Editing a minibinder against an HD domain-containing protein

The target is an HD domain-containing protein, with this sequence: MELRSVEELMELLYAGRHQHALRTAALLRRRRPADKELQVAGLVHGIGPVLSPADEPGRALGAAEAVRALLGERVFHLVRGYGDLTDPVDDDLLRLRQAAEESRTAGFNAGVLEDWRTVLELVAARHSRLGAVD

The starting minibinder, which serves as the first template, is: NEVLKLEIKVDEIDIRYHAIEIIELKRKAKSSKVSKKERKKIKKRVIEIKEEIERLKIEIEELEEELN

Structure prediction before any mutation:
Amino acid sequence: MELRSVEELMELLYAGRHQHALRTAALLRRRRPADKELQVAGLVHGIGPVLSPADEPGRALGAAEAVRALLGERVFHLVRGYGDLTDPVDDDLLRLRQAAEESRTAGFNAGVLEDWRTVLELVAARHSRLGAVD
Amino acid sequence: NEVLKLEIKVDEIDIRYHAIEIIELKRKAKSSKVSKKERKKIKKRVIEIKEEIERLKIEIEELEEELN
Repeated sequence: MELRSVEELMELLYAGRHQHALRTAALLRRRRPADKELQVAGLVHGIGPVLSPADEPGRALGAAEAVRALLGERVFHLVRGYGDLTDPVDDDLLRLRQAAEESRTAGFNAGVLEDWRTVLELVAARHSRLGAVD
Repeated sequence: NEVLKLEIKVDEIDIRYHAIEIIELKRKAKSSKVSKKERKKIKKRVIEIKEEIERLKIEIEELEEELN
């Protein structure tokens, strides 16, 4: 399934267990505030089970492909690498995994999912602009 | 244009969450249960966050000038 708009992604995020996603993204915002793609990867890293409730091979790739057209190649690789333990690990993937693990026990105010709509729109707009120019 | 407007809105959201983090950290630093070493880390972190807020405020002003 390929997501075509931020609205479709928001509907998917609201349908899932978004508290873990919120805390993961919020931790990345605290640690790497300028890196919006990494933060958004944290927000969406867990959509695989929502898209495909059955635990099947290719779930990680399917989740990554769902966001690729909307959010770009870097978010695609982070989401795929998070769900596929055989992928090479770089510093950004380590940051994502560490934030996701720490979010399970985090007890801070992560805010609300709606605040991420604007961030998703920014990331999507930057990606669309680069693709359109070249 | 639309990207610049989105950048301003995102910066404003970031400032709000940074301010919330400062409040949490200052409350933690006042706790008698926090070690001296941890309190020093918290104070350093608060300074870093304040610097980031100021950078974002300047960025917003620059972005607003580009829109006009």

All structures and binding effects described here are computed, not measured.

The first mutant carries E21L, and predicted binding is reduced. Glu21, on the binder's first helix, lies against the target's Arg30 and forms a salt bridge with it. Leucine still touches the arginine but cannot pair with its charge, which probably accounts for the loss.

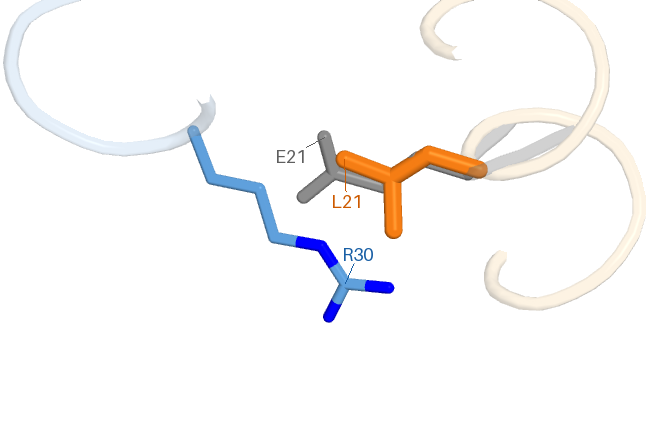
E21L is shown beside Arg30, with the old side chain in gray, the new one in orange and the target in blue. The close-ups each come from a single predicted structure, whose polar contacts are dashed; a bond that most other predictions lack is treated as absent in the text.

With V46I, predicted binding is improved. Position 46 lies on the binder's second helix, and neither valine nor isoleucine makes lasting contact with the target, so the contacts do not explain the gain. Isoleucine may suit the binder's own fold better. This mutant becomes the template.

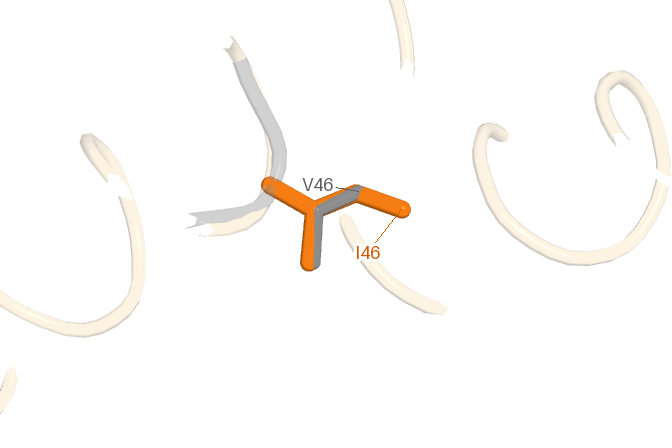
V46I is shown with no target residue near enough to draw.

V10I makes predicted affinity fall sharply. Val10 of the first helix nestles among the target's Lys36, Thr118, Val119 and Leu122. Isoleucine keeps these neighbors, and the binder's Ile13 gains a contact with the target's Asp115. No lost contact explains the fall, but a space that fits valine may be too tight for an extra carbon.

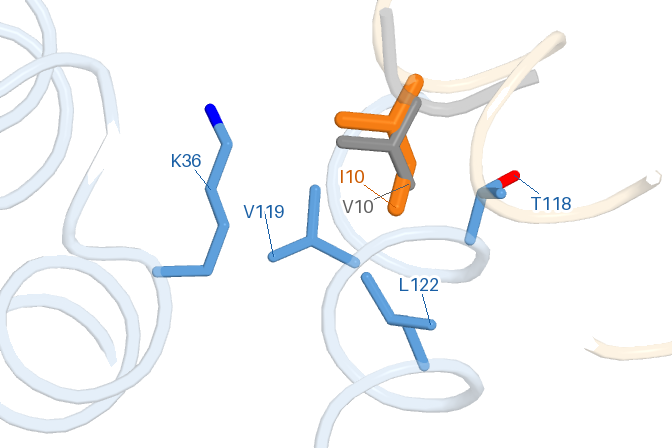
V10I is shown among the target's Lys36, Thr118, Val119 and Leu122.

The E7L mutant underperforms the template in silico by a wide margin. Glu7, on the first helix, rests against the target's Leu122 and forms a salt bridge with its Arg126. Leucine preserves only the nonpolar contact, suggesting that the charge pairing matters. Farther along, the binder's Glu24 loses a hydrogen bond to the target backbone at Asn109.

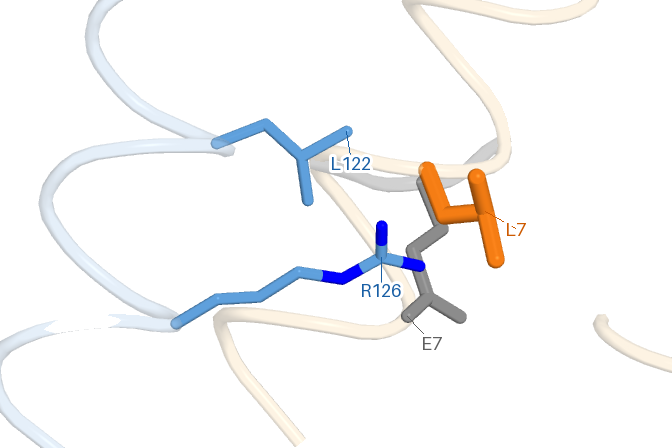
E7L is shown with the target's Leu122 and Arg126.

Next comes N1Y, for which predicted binding is greatly reduced. Asn1, in the loop at the binder's amino terminus, only grazes the target's Arg129, and tyrosine finds no lasting partner. So small a change in contacts does not explain so large an effect.

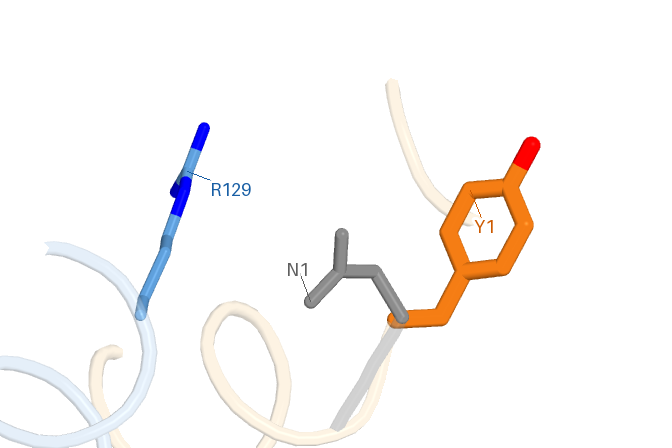
N1Y is shown near the target's Arg129.

E21L is tried again, now on the template carrying V46I, and predicted affinity falls. Leucine again stays against the target's Arg30 without the salt bridge, and this time the binder's Glu24 also loses its bond to the target's Asn109. The same outcome in both backgrounds strengthens the case for a negative charge here.

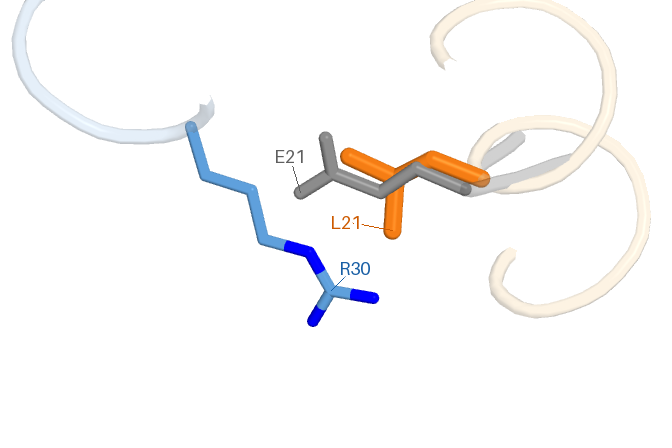
E21L is shown next to the target's Arg30.

With E21R, predicted affinity falls steeply. The new arginine still touches the target's Arg30, but like charges now sit where a salt bridge was, and the bond from binder Glu24 to target Asn109 is lost. Repulsion added to lost attraction would explain why reversing the charge costs more than removing it.

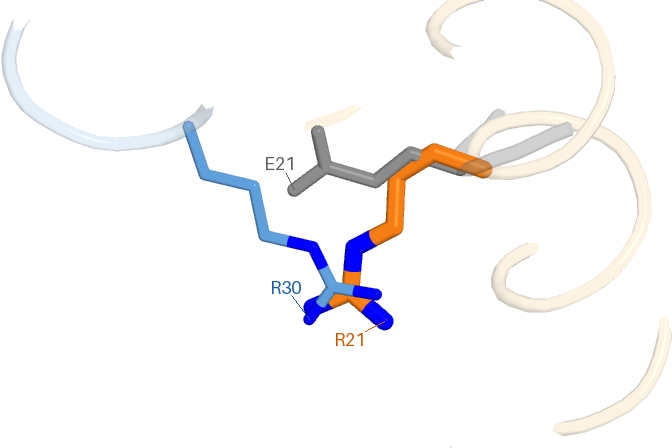
E21R is shown with the target's Arg30.

R16L leaves predicted binding much reduced. Arg16, on the first helix, forms a salt bridge with the target's Asp115, whereas the shorter, uncharged leucine has no persistent contact. The binder's neighboring Tyr17 also loses its hydrogen bond to the target backbone at Val112, so the arginine may help hold this whole patch in place.

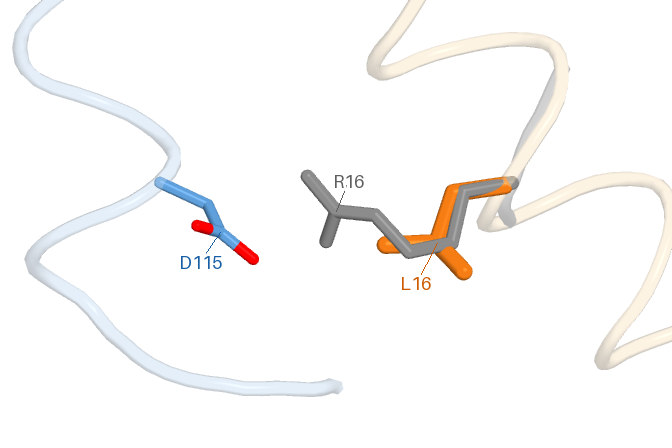
R16L is shown with the target's Asp115.

The Y17F mutant strongly underperforms in silico. The ring of the binder's Tyr17 lies against the target's Arg29, Gly111 and Asp115, while its hydroxyl bonds to Asp115 and the backbone of Val112. Phenylalanine retains the ring contacts but lacks the hydroxyl, which points to those hydrogen bonds as the main loss. The link from binder Glu24 to target Asn109 disappears as well.

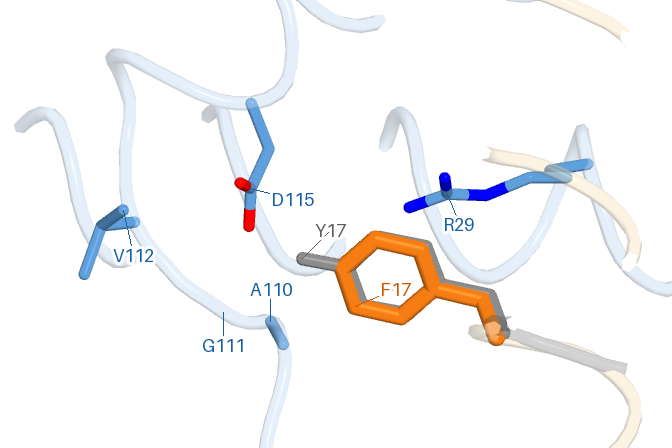
Y17F is shown among the target's Arg29, Gly111, Val112 and Asp115.

For Y17E, predicted binding is greatly reduced. Glutamate still meets the target's Arg29, but gives up the tyrosine's other contacts and brings a negative charge close to the target's Asp115. The binder's Ile13 gains a contact with that aspartate, apparently too little to compensate. The site seems to need the shape and hydrogen-bond donor of tyrosine, beyond mere polarity.

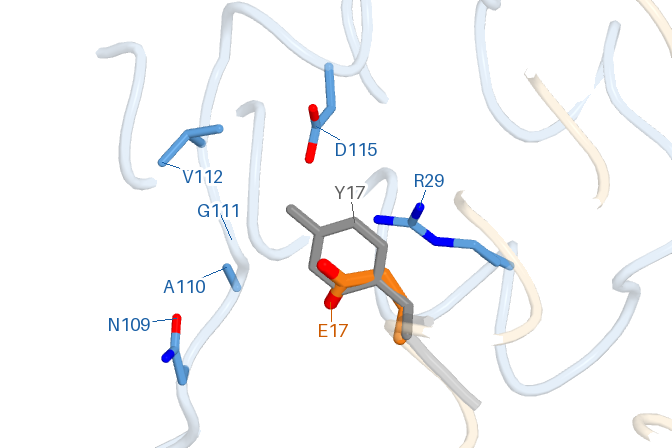
Y17E is shown with the target's Arg29, Asp115 and the stretch from Asn109 to Val112.

E7K brings a large fall in predicted affinity. Lysine maintains contact with the target's Leu122, but its positive charge cannot pair with Arg126 as glutamate does, a likely cause of the fall. Elsewhere, the binder's Glu24 and Glu52 lose their respective contacts with the target's Asn109 and Pro33.

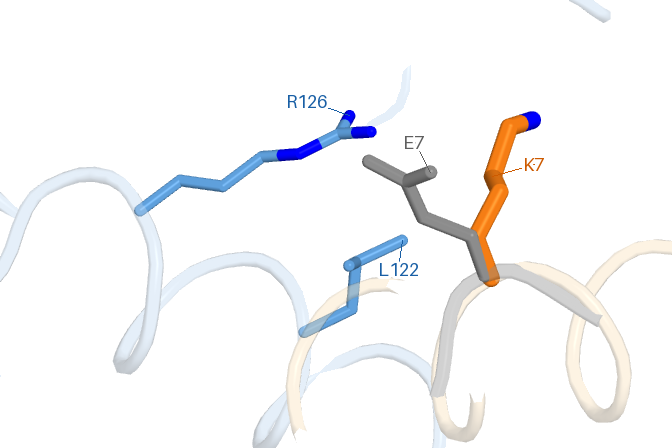
E7K is shown beside the target's Leu122 and Arg126.

With E7V, the mutant underperforms heavily in silico. Valine touches the target's Leu122 and offers nothing to Arg126. Binder Ile13 picks up target Asp115, while binder Glu24 lets go of target Asn109. As with leucine and lysine, keeping the Leu122 contact appears insufficient without the salt bridge.

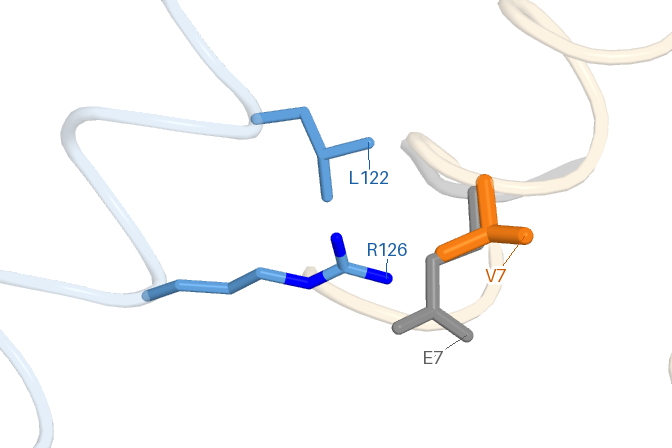
E7V is shown near the target's Leu122 and Arg126.

Predicted binding is sharply reduced by D14E. Asp14, on the first helix, forms a salt bridge with the target's Lys36. The mutant cannot be placed reliably on the target, so its contacts are unknown. Glutamate has the same charge and is one carbon longer, which suggests that this position is sensitive to length.

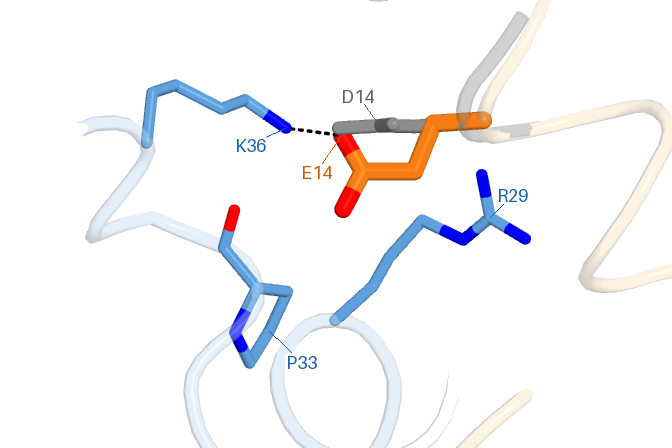
D14E is shown with the target's Arg29, Pro33 and Lys36.

For E7D, predicted affinity falls a long way. No dependable bound arrangement emerges to compare with that of Glu7, which reaches the target's Leu122 and Arg126. Aspartate keeps the charge on a shorter side chain. Taken together, the edits at this position imply a need for both negative charge and the reach of glutamate.

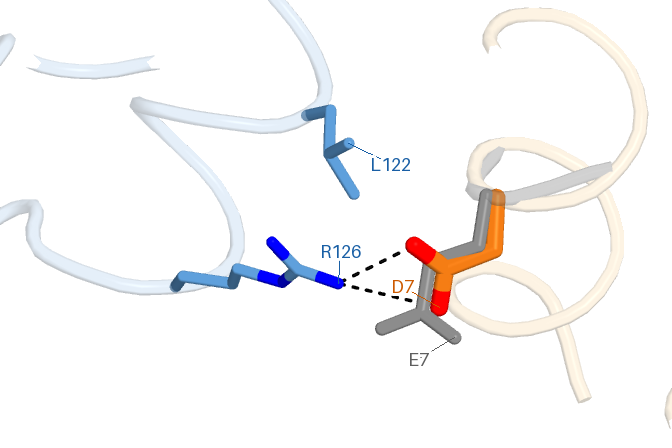
E7D is shown alongside the target's Leu122 and Arg126.

The R16Q mutant underperforms the template in silico. Glutamine loses the salt bridge to the target's Asp115 and forms nothing stable in its place. The penalty is smaller than with leucine, perhaps because the binder's Tyr17 keeps its bond to the target backbone, but neither neutral residue replaces arginine.

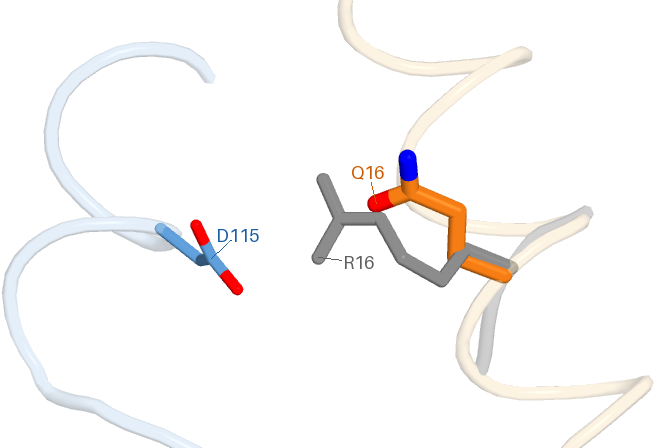
R16Q is shown near the target's Asp115.

With E52Y, predicted affinity rises. Glu52, on the binder's second helix, leans against Pro33 in a target loop, and tyrosine keeps the same partner. Aromatic rings often stack well on proline, so the gain plausibly comes from a better-matched surface, at a spot where glutamate has no salt bridge with the target to lose. This mutant, which retains V46I, becomes the template.

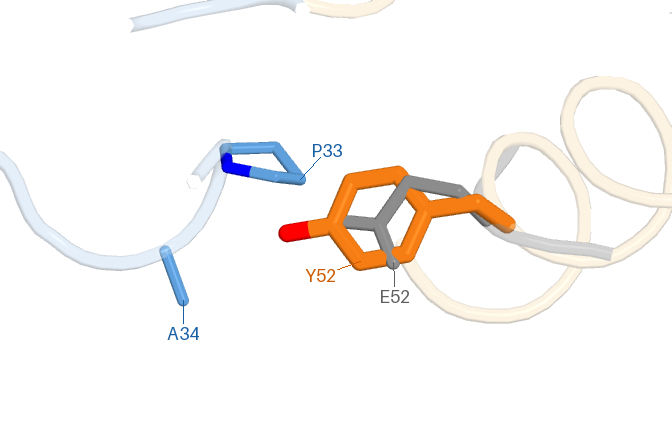
E52Y is shown with the target's Pro33 and Ala34.

V3I leaves predicted binding essentially unchanged. Val3, near the start of the first helix, touches the target's Arg129, and isoleucine reaches Ala125 too. The added contact at this edge of the interface brings no clear benefit, and the template keeps valine.

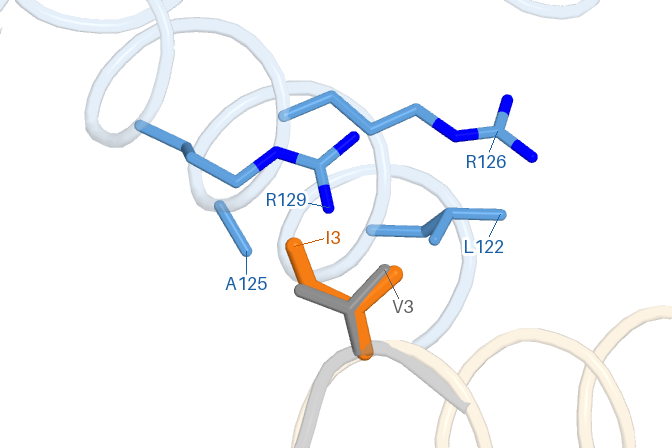
V3I is shown with the target's Leu122, Ala125, Arg126 and Arg129.

The I20E mutant performs about level with the template in silico. Ile20, on the first helix, only brushes the target's Asn109, and glutamate makes no sustained contact. The binder's Glu24 loses its bond to Asn109, which suggests that this loss alone does not account for the earlier penalties. The edit is not kept.

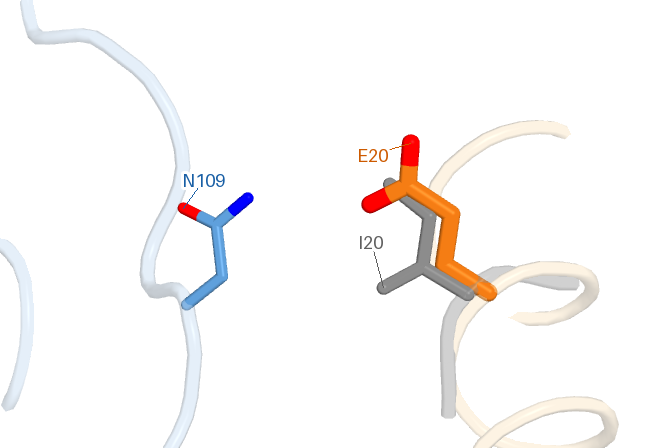
I20E is shown near the target's Asn109.

The best design is V46I+E52Y, which far outperforms the starting design in silico and has a confidently predicted interface. Its sequence is: NEVLKLEIKVDEIDIRYHAIEIIELKRKAKSSKVSKKERKKIKKRIIEIKEYIERLKIEIEELEEELN

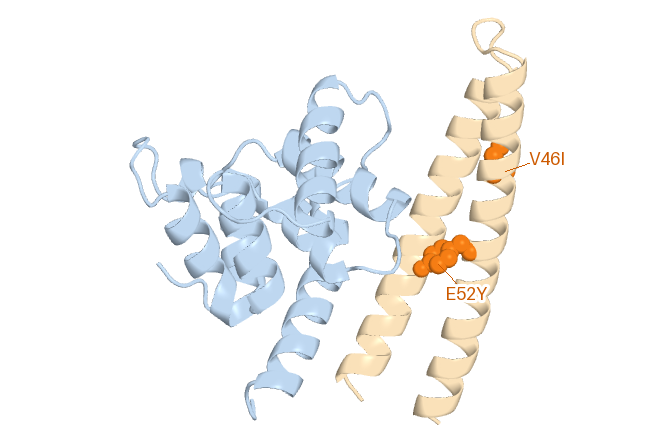
The whole final complex is shown with the target in pale blue, the binder in pale orange and the side chains changed by V46I+E52Y as orange spheres.

The predictions favor a binder whose first helix carries most of the interface, combining a close nonpolar fit with well-placed charges. The binder's Leu6, Val10 and Ile13 cover the target helix around Thr118 and Leu122, and position 10 prefers valine to the larger isoleucine. Binder Glu7 pairs with target Arg126, Asp14 with Lys36, Arg16 with Asp115, and Glu21 and Glu24 with Arg30. Position 17 favors tyrosine, whose hydroxyl bonds to the target's Asp115 and the backbone of Val112.

On the second helix, the predictions favor tyrosine at position 52 against the target's Pro33, and isoleucine at position 46 for reasons the contacts do not reveal. Positions 3 and 20 tolerate the edits tried. The changes to avoid, on this computed evidence, are removing or reversing the charge at binder positions 7 and 21, neutralizing Arg16, enlarging Val10, removing the Tyr17 hydroxyl and placing tyrosine at position 1. Even exchanging aspartate and glutamate at positions 7 and 14 is strongly disfavored, so this target appears to want each of those charges at a particular distance.